# Tuning a minibinder against a Pseudodesulfovibrio Hpt protein

Our target was an Hpt protein from Pseudodesulfovibrio, or possibly one domain of it. The site was mostly helical, with hydrophobic side chains set among arginines, aspartates and small polar residues.

Here is the target sequence: MKRFQVMIDADLQPILPRYFEIRWEELRQMEEAAGKGDGEMLRTLGHRLKGTGSSYGFRRLTELGAAIEDAGQAVDIKGAAGLIAEVRQYLEHVDIIFGSQD

And here is the starting minibinder, 78 residues long: SKEKVRLLRKLFKNAANLRPPFLKRVVEEIAERVLDALKAGATLEELLDIVDEVVEENGADEDDFEGVKDTIKIIDEL

Predicted structure:
């Protein structure tokens, strides 16, 4: 089973539960959008995943968000569904490593 | 609160450091003005308006800052 280790500043611990709660809800919305073939919604959700991933240093989420945004814009629903599955795998298997920054 | 200011500052620093130079400068300006407003007791709506103002003033694309807005919303909820 593949684990994803991410280093996060220990001071950010209080926001991580809410951050991931929102990401799980957005994943559900992405899966729904893919099931409906809603490329515009996939573009919007992908864009948001990209931006919120970068705000917290989750590089893989940023990359997946950008790719889902592109797939949504191109109405590549099959491509988006595969990328959404990778988001699910990431959220299920990410391990947070806390470090000090200052 | 002081904790919200400290957390938001760190989140903005991370966001800025992941951007190309032009967008990095825009995020840094957003950070300065939003953090000052938060210390002064601004509402969530006022903080989000600041983001829109800075983006417009710099001729930036507001779509590039949805993550910044989401970050502000999360901090406000804490």

The binder's first helix lay along the target's D9, D11, L12, S54, S55 and Y56, while its fourth helix faced target residues including I15, R18, I22, R23 and H47. Every structure here, and every gain, loss or lack of change, was estimated by computation rather than measured. Each trial made replacements in the best design so far, which we will call the incumbent.

## Trial 1: R6A, D70E and E77L

Together, R6A, D70E and E77L were predicted to leave binding about the same. The binder's A6 and L77 gave up salt bridges to the target's D11 and R18, while E70 kept the bridge to target R23 and also reached I22. Gains and losses may have cancelled, and the starting design remained the incumbent.

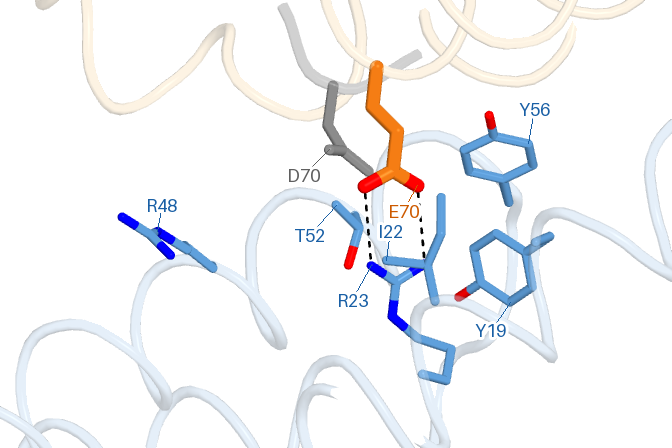
D70E is shown with the old side chain in gray, the new one in orange, and target residues including I22, R23 and T52 in blue. The close-ups each come from a single predicted structure, whose polar contacts are dashed; only those that persist from model to model count as bonds in the text.

## Trial 2: D63E and D70E

Pairing D63E with D70E was predicted to improve binding greatly. Both replacements lengthened an acid on helix 4 by one carbon. E63 formed a new salt bridge with the target's R43 while staying against H47. E70 again met target I22 and R23, despite the negative charge of E26 nearby. Extra reach plausibly helped, and both replacements entered the incumbent.

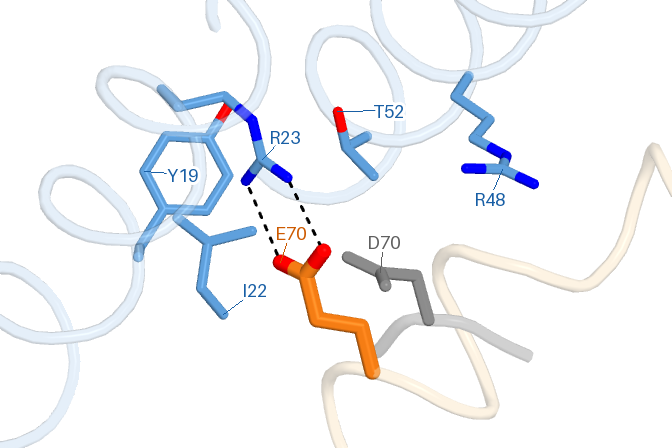
D70E is shown among the target's Y19, I22, R23, R48 and T52.

## Trial 3: R19E

R19E was predicted to be harmless, but no improvement. This loop arginine had only grazed the target's S55, and the glutamate found no lasting partner, so reversing the charge apparently had little to disturb. The incumbent kept R19.

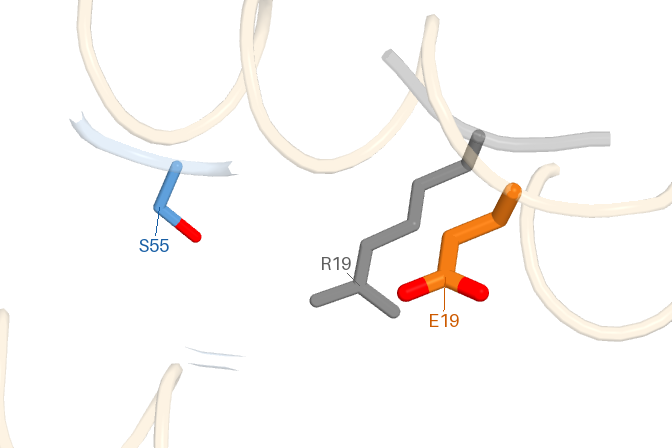
R19E is shown beside the target's S55.

## Trial 4: E63G, G67P and E77V

With E63G, G67P and E77V, the design was predicted to bind more weakly and was set aside. P67 settled against the target's G51 and T52, but G63 and V77 lost the salt bridges to target R43 and R18. Glycine and proline also tend to destabilize helices, so helix 4 itself may have suffered.

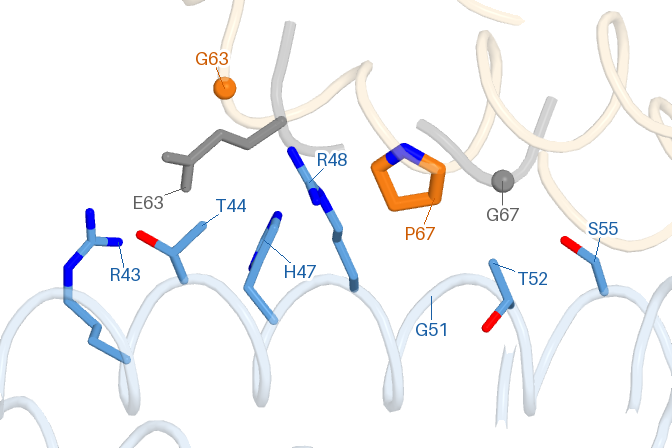
G67P and E63G are shown with target residues including R43, H47, G51 and T52.

## Trial 5: E77D

On its own, E77D was predicted to make little difference. The shorter acid, near the end of helix 4, no longer held the target's R18, which suggests that this salt bridge contributed little. E77 stayed.

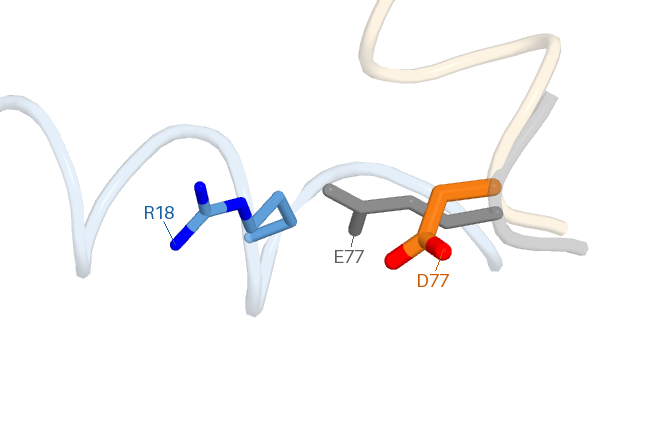
E77D is shown with the target's R18.

## Trial 6: L18T

L18T was predicted to be helpful, and it joined the incumbent. The helix 1 leucine had rested on the target's S54 and S55. Threonine stayed against S54, and the binder's neighboring R19 gained a hydrogen bond to target S55. A small, polar side chain probably suited these serines better than a bulky, oily one.

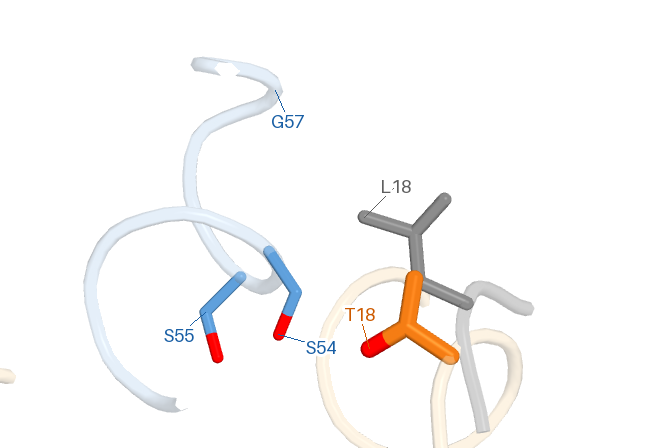
L18T is shown near the target's S54, S55 and G57.

## Trial 7: E63T

E63T was predicted to impair binding. Threonine hydrogen-bonded to the target's H47 but had neither the charge nor the length for a salt bridge to R43. Because this replacement came alone, it gave us direct evidence for the value of the binder's E63, which was retained.

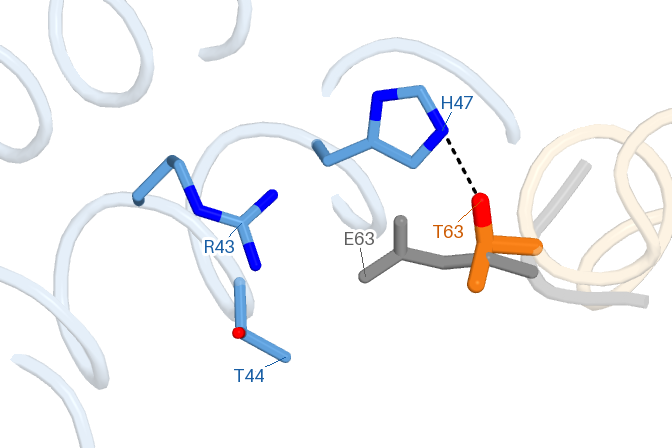
E63T is shown with the target's R43, T44 and H47.

## Trial 8: N14T, E70V and I74L

The combination of N14T, E70V and I74L was predicted to be very harmful. On helix 4, V70 let go of the target's I22 and R23, while L74 kept target R18 but lost I15 and I22. Binder position 14, on helix 1, made only glancing contact before and after. The looser hold of helix 4 was the likelier cause, though we cannot blame any single replacement. None was kept.

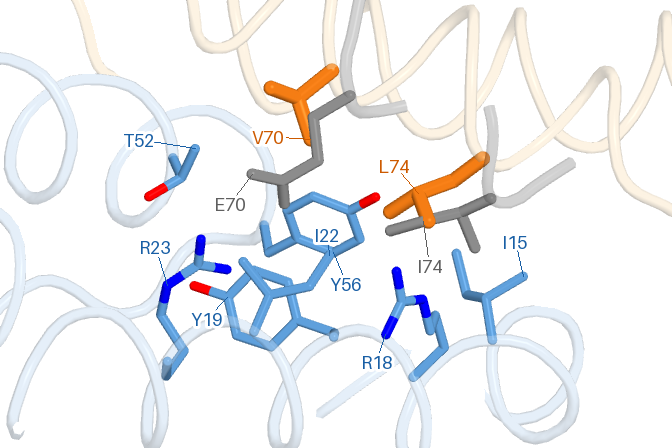
I74L and E70V are shown with target residues including I15, R18, I22 and R23.

## Trial 9: R19K and E62L

Binding was predicted to be essentially unchanged by R19K and E62L. The loop lysine dropped arginine's hydrogen bond to the target's S55, and binder position 62, on helix 4, engaged the target in neither form. That hydrogen bond seemed dispensable, and the incumbent stood.

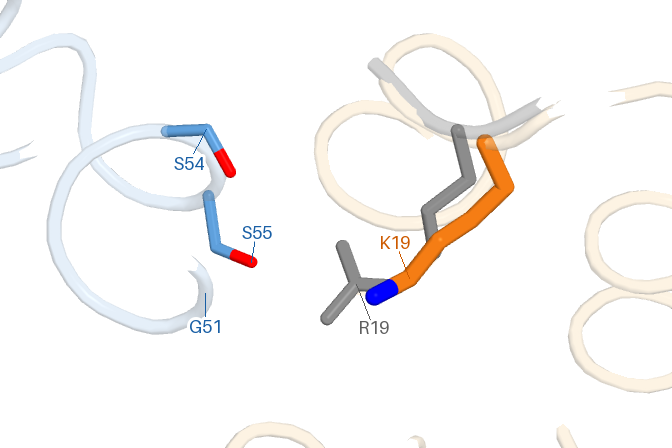
R19K is shown near the target's G51, S54 and S55.

## Trial 10: I75V

I75V was predicted to be neutral and was not carried forward. Both side chains merely brushed the target's I15 from helix 4, so trimming a carbon presumably cost little buried surface.

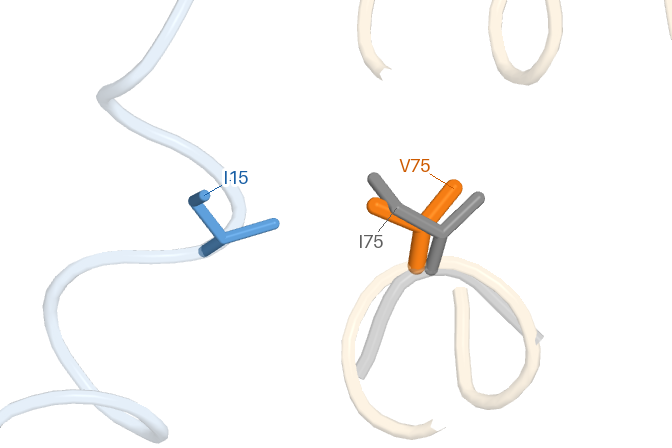
I75V is shown beside the target's I15.

## Trial 11: T18S

With T18S, the design was predicted to bind about as tightly as the incumbent. Serine stayed against the target's S54 and hydrogen-bonded to it. Either small hydroxyl side chain appeared to serve here, and T18 remained.

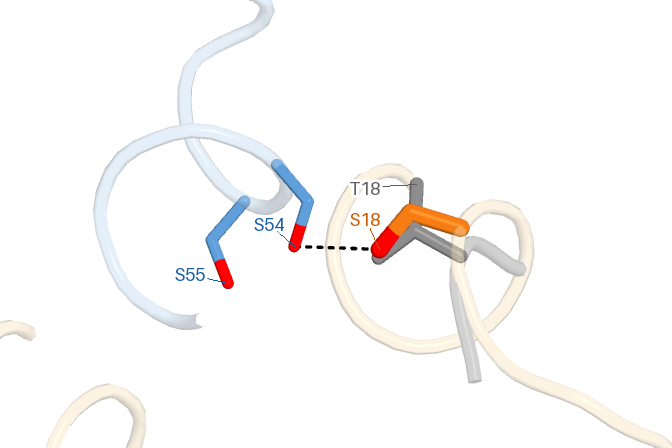
T18S is shown with the target's S54 and S55.

## Trial 12: R19A, I74S and E77R

R19A, I74S and E77R were predicted to impair binding severely, and all were discarded. S74 only skimmed the target's I15, R18 and I22, where isoleucine had nestled. R77 brought a positive charge beside target R18, and A19 lost the hydrogen bond to target S55. Since binder position 19 had tolerated other replacements, lost hydrophobic contact and charge repulsion were the stronger suspects.

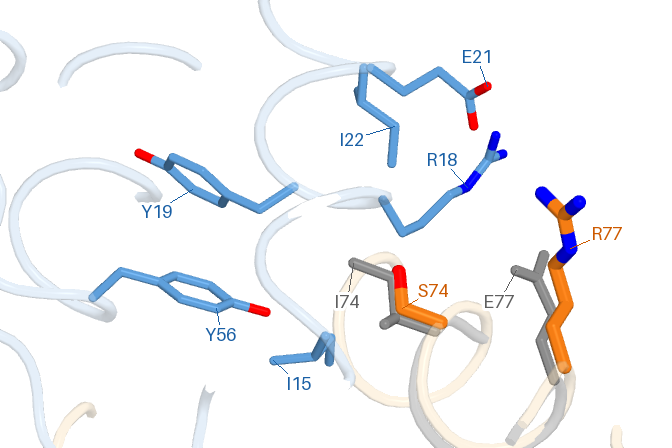
I74S and E77R are shown with target residues including I15, R18 and I22.

## Trial 13: N14Y

The single replacement N14Y was predicted to be harmful. Asparagine had lightly touched the target's S55. Tyrosine leaned on target L12 instead, and the binder's L11 lost contact with target I15. The large ring may have disturbed the seating of helix 1, and the incumbent kept N14.

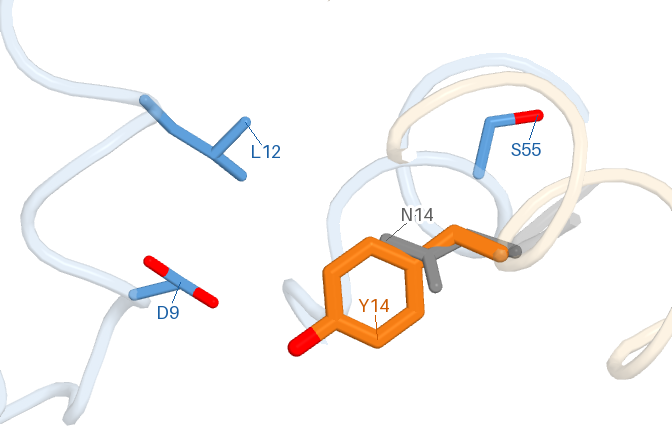
N14Y is shown among the target's D9, L12 and S55.

## Trial 14: F12L, E66S and T71H

Taken together, F12L, E66S and T71H were predicted to be harmless, without displacing the incumbent. Binder position 12 had no stable target contact either way. On helix 4, S66 gave up a salt bridge to the target's R48. H71 traded a hydrogen bond to target Y56 for one to S55 and lay against T52, S55 and Y56, perhaps offsetting that loss.

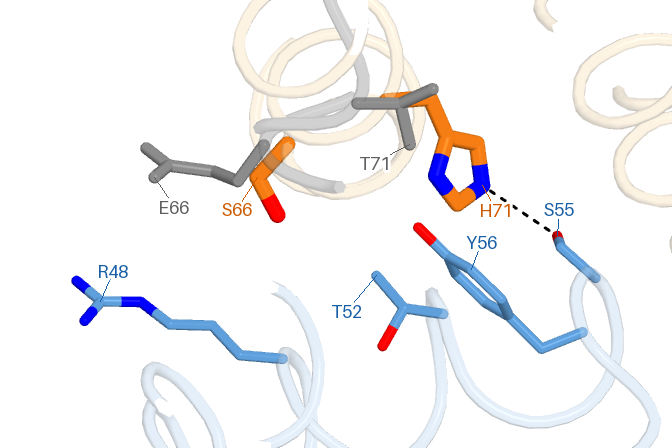
T71H and E66S are shown with the target's R48, T52, S55 and Y56.

## Trial 15: A15G and D64P

The design carrying A15G and D64P was predicted to bind far more weakly and was dropped. P64 lost aspartate's hydrogen bond to the target's H47, while binder position 15 still just grazed target S55. The binder's R19 and T71 lost hydrogen bonds too. Glycine in helix 1 and proline in helix 4 may have unsettled the backbone that positioned them.

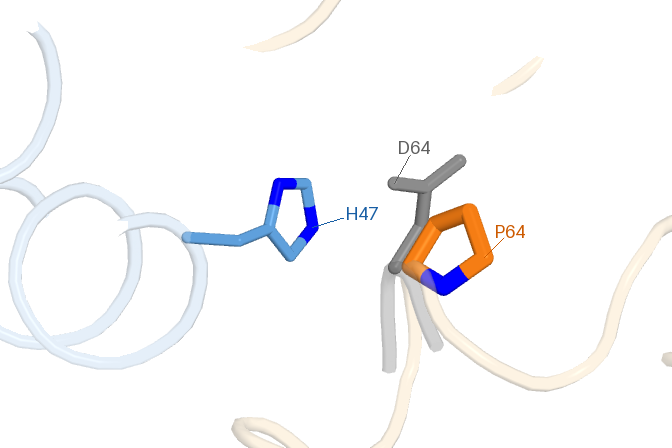
D64P is shown beside the target's H47.

## Trial 16: E3R, L7I and T71M

E3R, L7I and T71M were predicted to improve binding, and all three passed into the incumbent. On helix 1, I7 moved from the target's charged D11 to its hydrophobic I15, and R3 came within grazing distance of target P14. M71 replaced a hydrogen bond to target Y56 with close packing against it. The binder's R19 also gained hydrogen bonds to target S54 and the G51 backbone. Better hydrophobic matching was a plausible reason, but the credit belonged to the group.

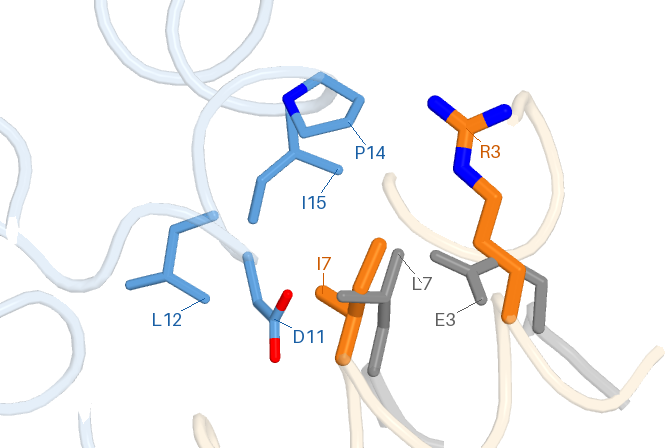
L7I and E3R are shown with the target's D11, L12, P14 and I15.

## Trial 17: D64Q and I74W

D64Q with I74W was predicted to be strongly harmful, and neither was kept. Tryptophan still met the target's R18 and I22 but lost I15, perhaps being too bulky for isoleucine's place. Q64 held target H47 through a backbone hydrogen bond instead, and contacts shifted at the binder's N14, T18 and R19. Either replacement could have been responsible.

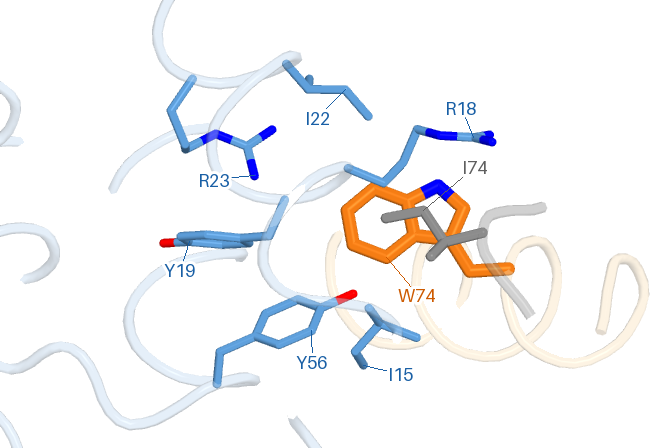
I74W is shown with target residues including I15, R18, Y19 and I22.

## Trial 18: K10I and M71L

With K10I and M71L, the binder was predicted to bind more weakly. I10, on helix 1, still touched the target's D9 and D11 and added L12, but lysine's salt bridges to those aspartates were gone. L71 kept target Y56 and added S55. The lost charge pairing seemed the more probable cause, though it was not tested alone, and the incumbent held.

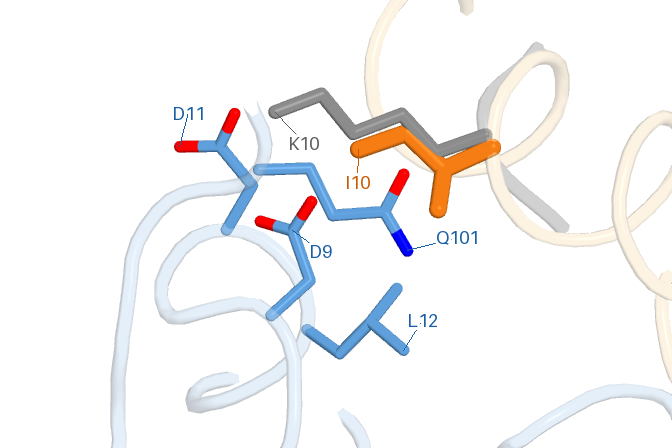
K10I is shown with the target's D9, D11, L12 and Q101.

## The resulting design

The best design overall came from trial 16 and carried E3R, L7I, L18T, D63E, D70E and T71M. It was predicted to bind far more tightly than the start, and its interface was modelled with confidence.

Here is its sequence: SKRKVRILRKLFKNAANTRPPFLKRVVEEIAERVLDALKAGATLEELLDIVDEVVEENGADEEDFEGVKEMIKIIDEL

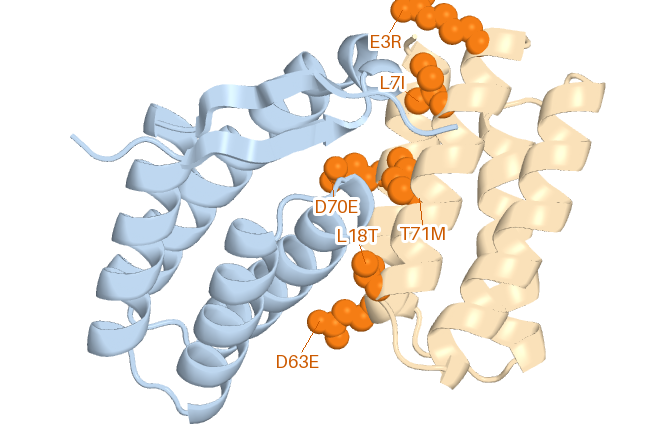
The whole final complex is shown with the target in pale blue, the binder in pale orange, and side chains that differ from the start as orange spheres.

## What this target wants from a binder

On the binder's helix 4, the predictions favored acids facing the target's arginines. The clearest case was E63, long enough to reach target R43. E70 paired with target R23 but was never tested alone, while the salt bridge from binder E77 appeared expendable. They also favored hydrophobic side chains here, with I74 against the target's I15, R18 and I22, and M71 on target Y56. Every design that replaced the binder's I74, or its D64 beside target H47, was predicted to bind far more weakly, although each carried other replacements.

On the binder's helix 1, the favored arrangement put a positive K10 by the target's D9 and D11, hydrophobic I7 and L11 by target I15, and a small hydroxyl side chain at position 18 against target S54. Binder positions 19, 62 and 75 were forgiving in the neutral trials.

What should we avoid? The predictions argued against shortening the binder's E63 or placing a bulky ring at its position 14. Less directly, they argued against removing the charges at binder positions 10 and 70, changing the shape or polarity of I74, and putting glycine or proline into the contacting helices.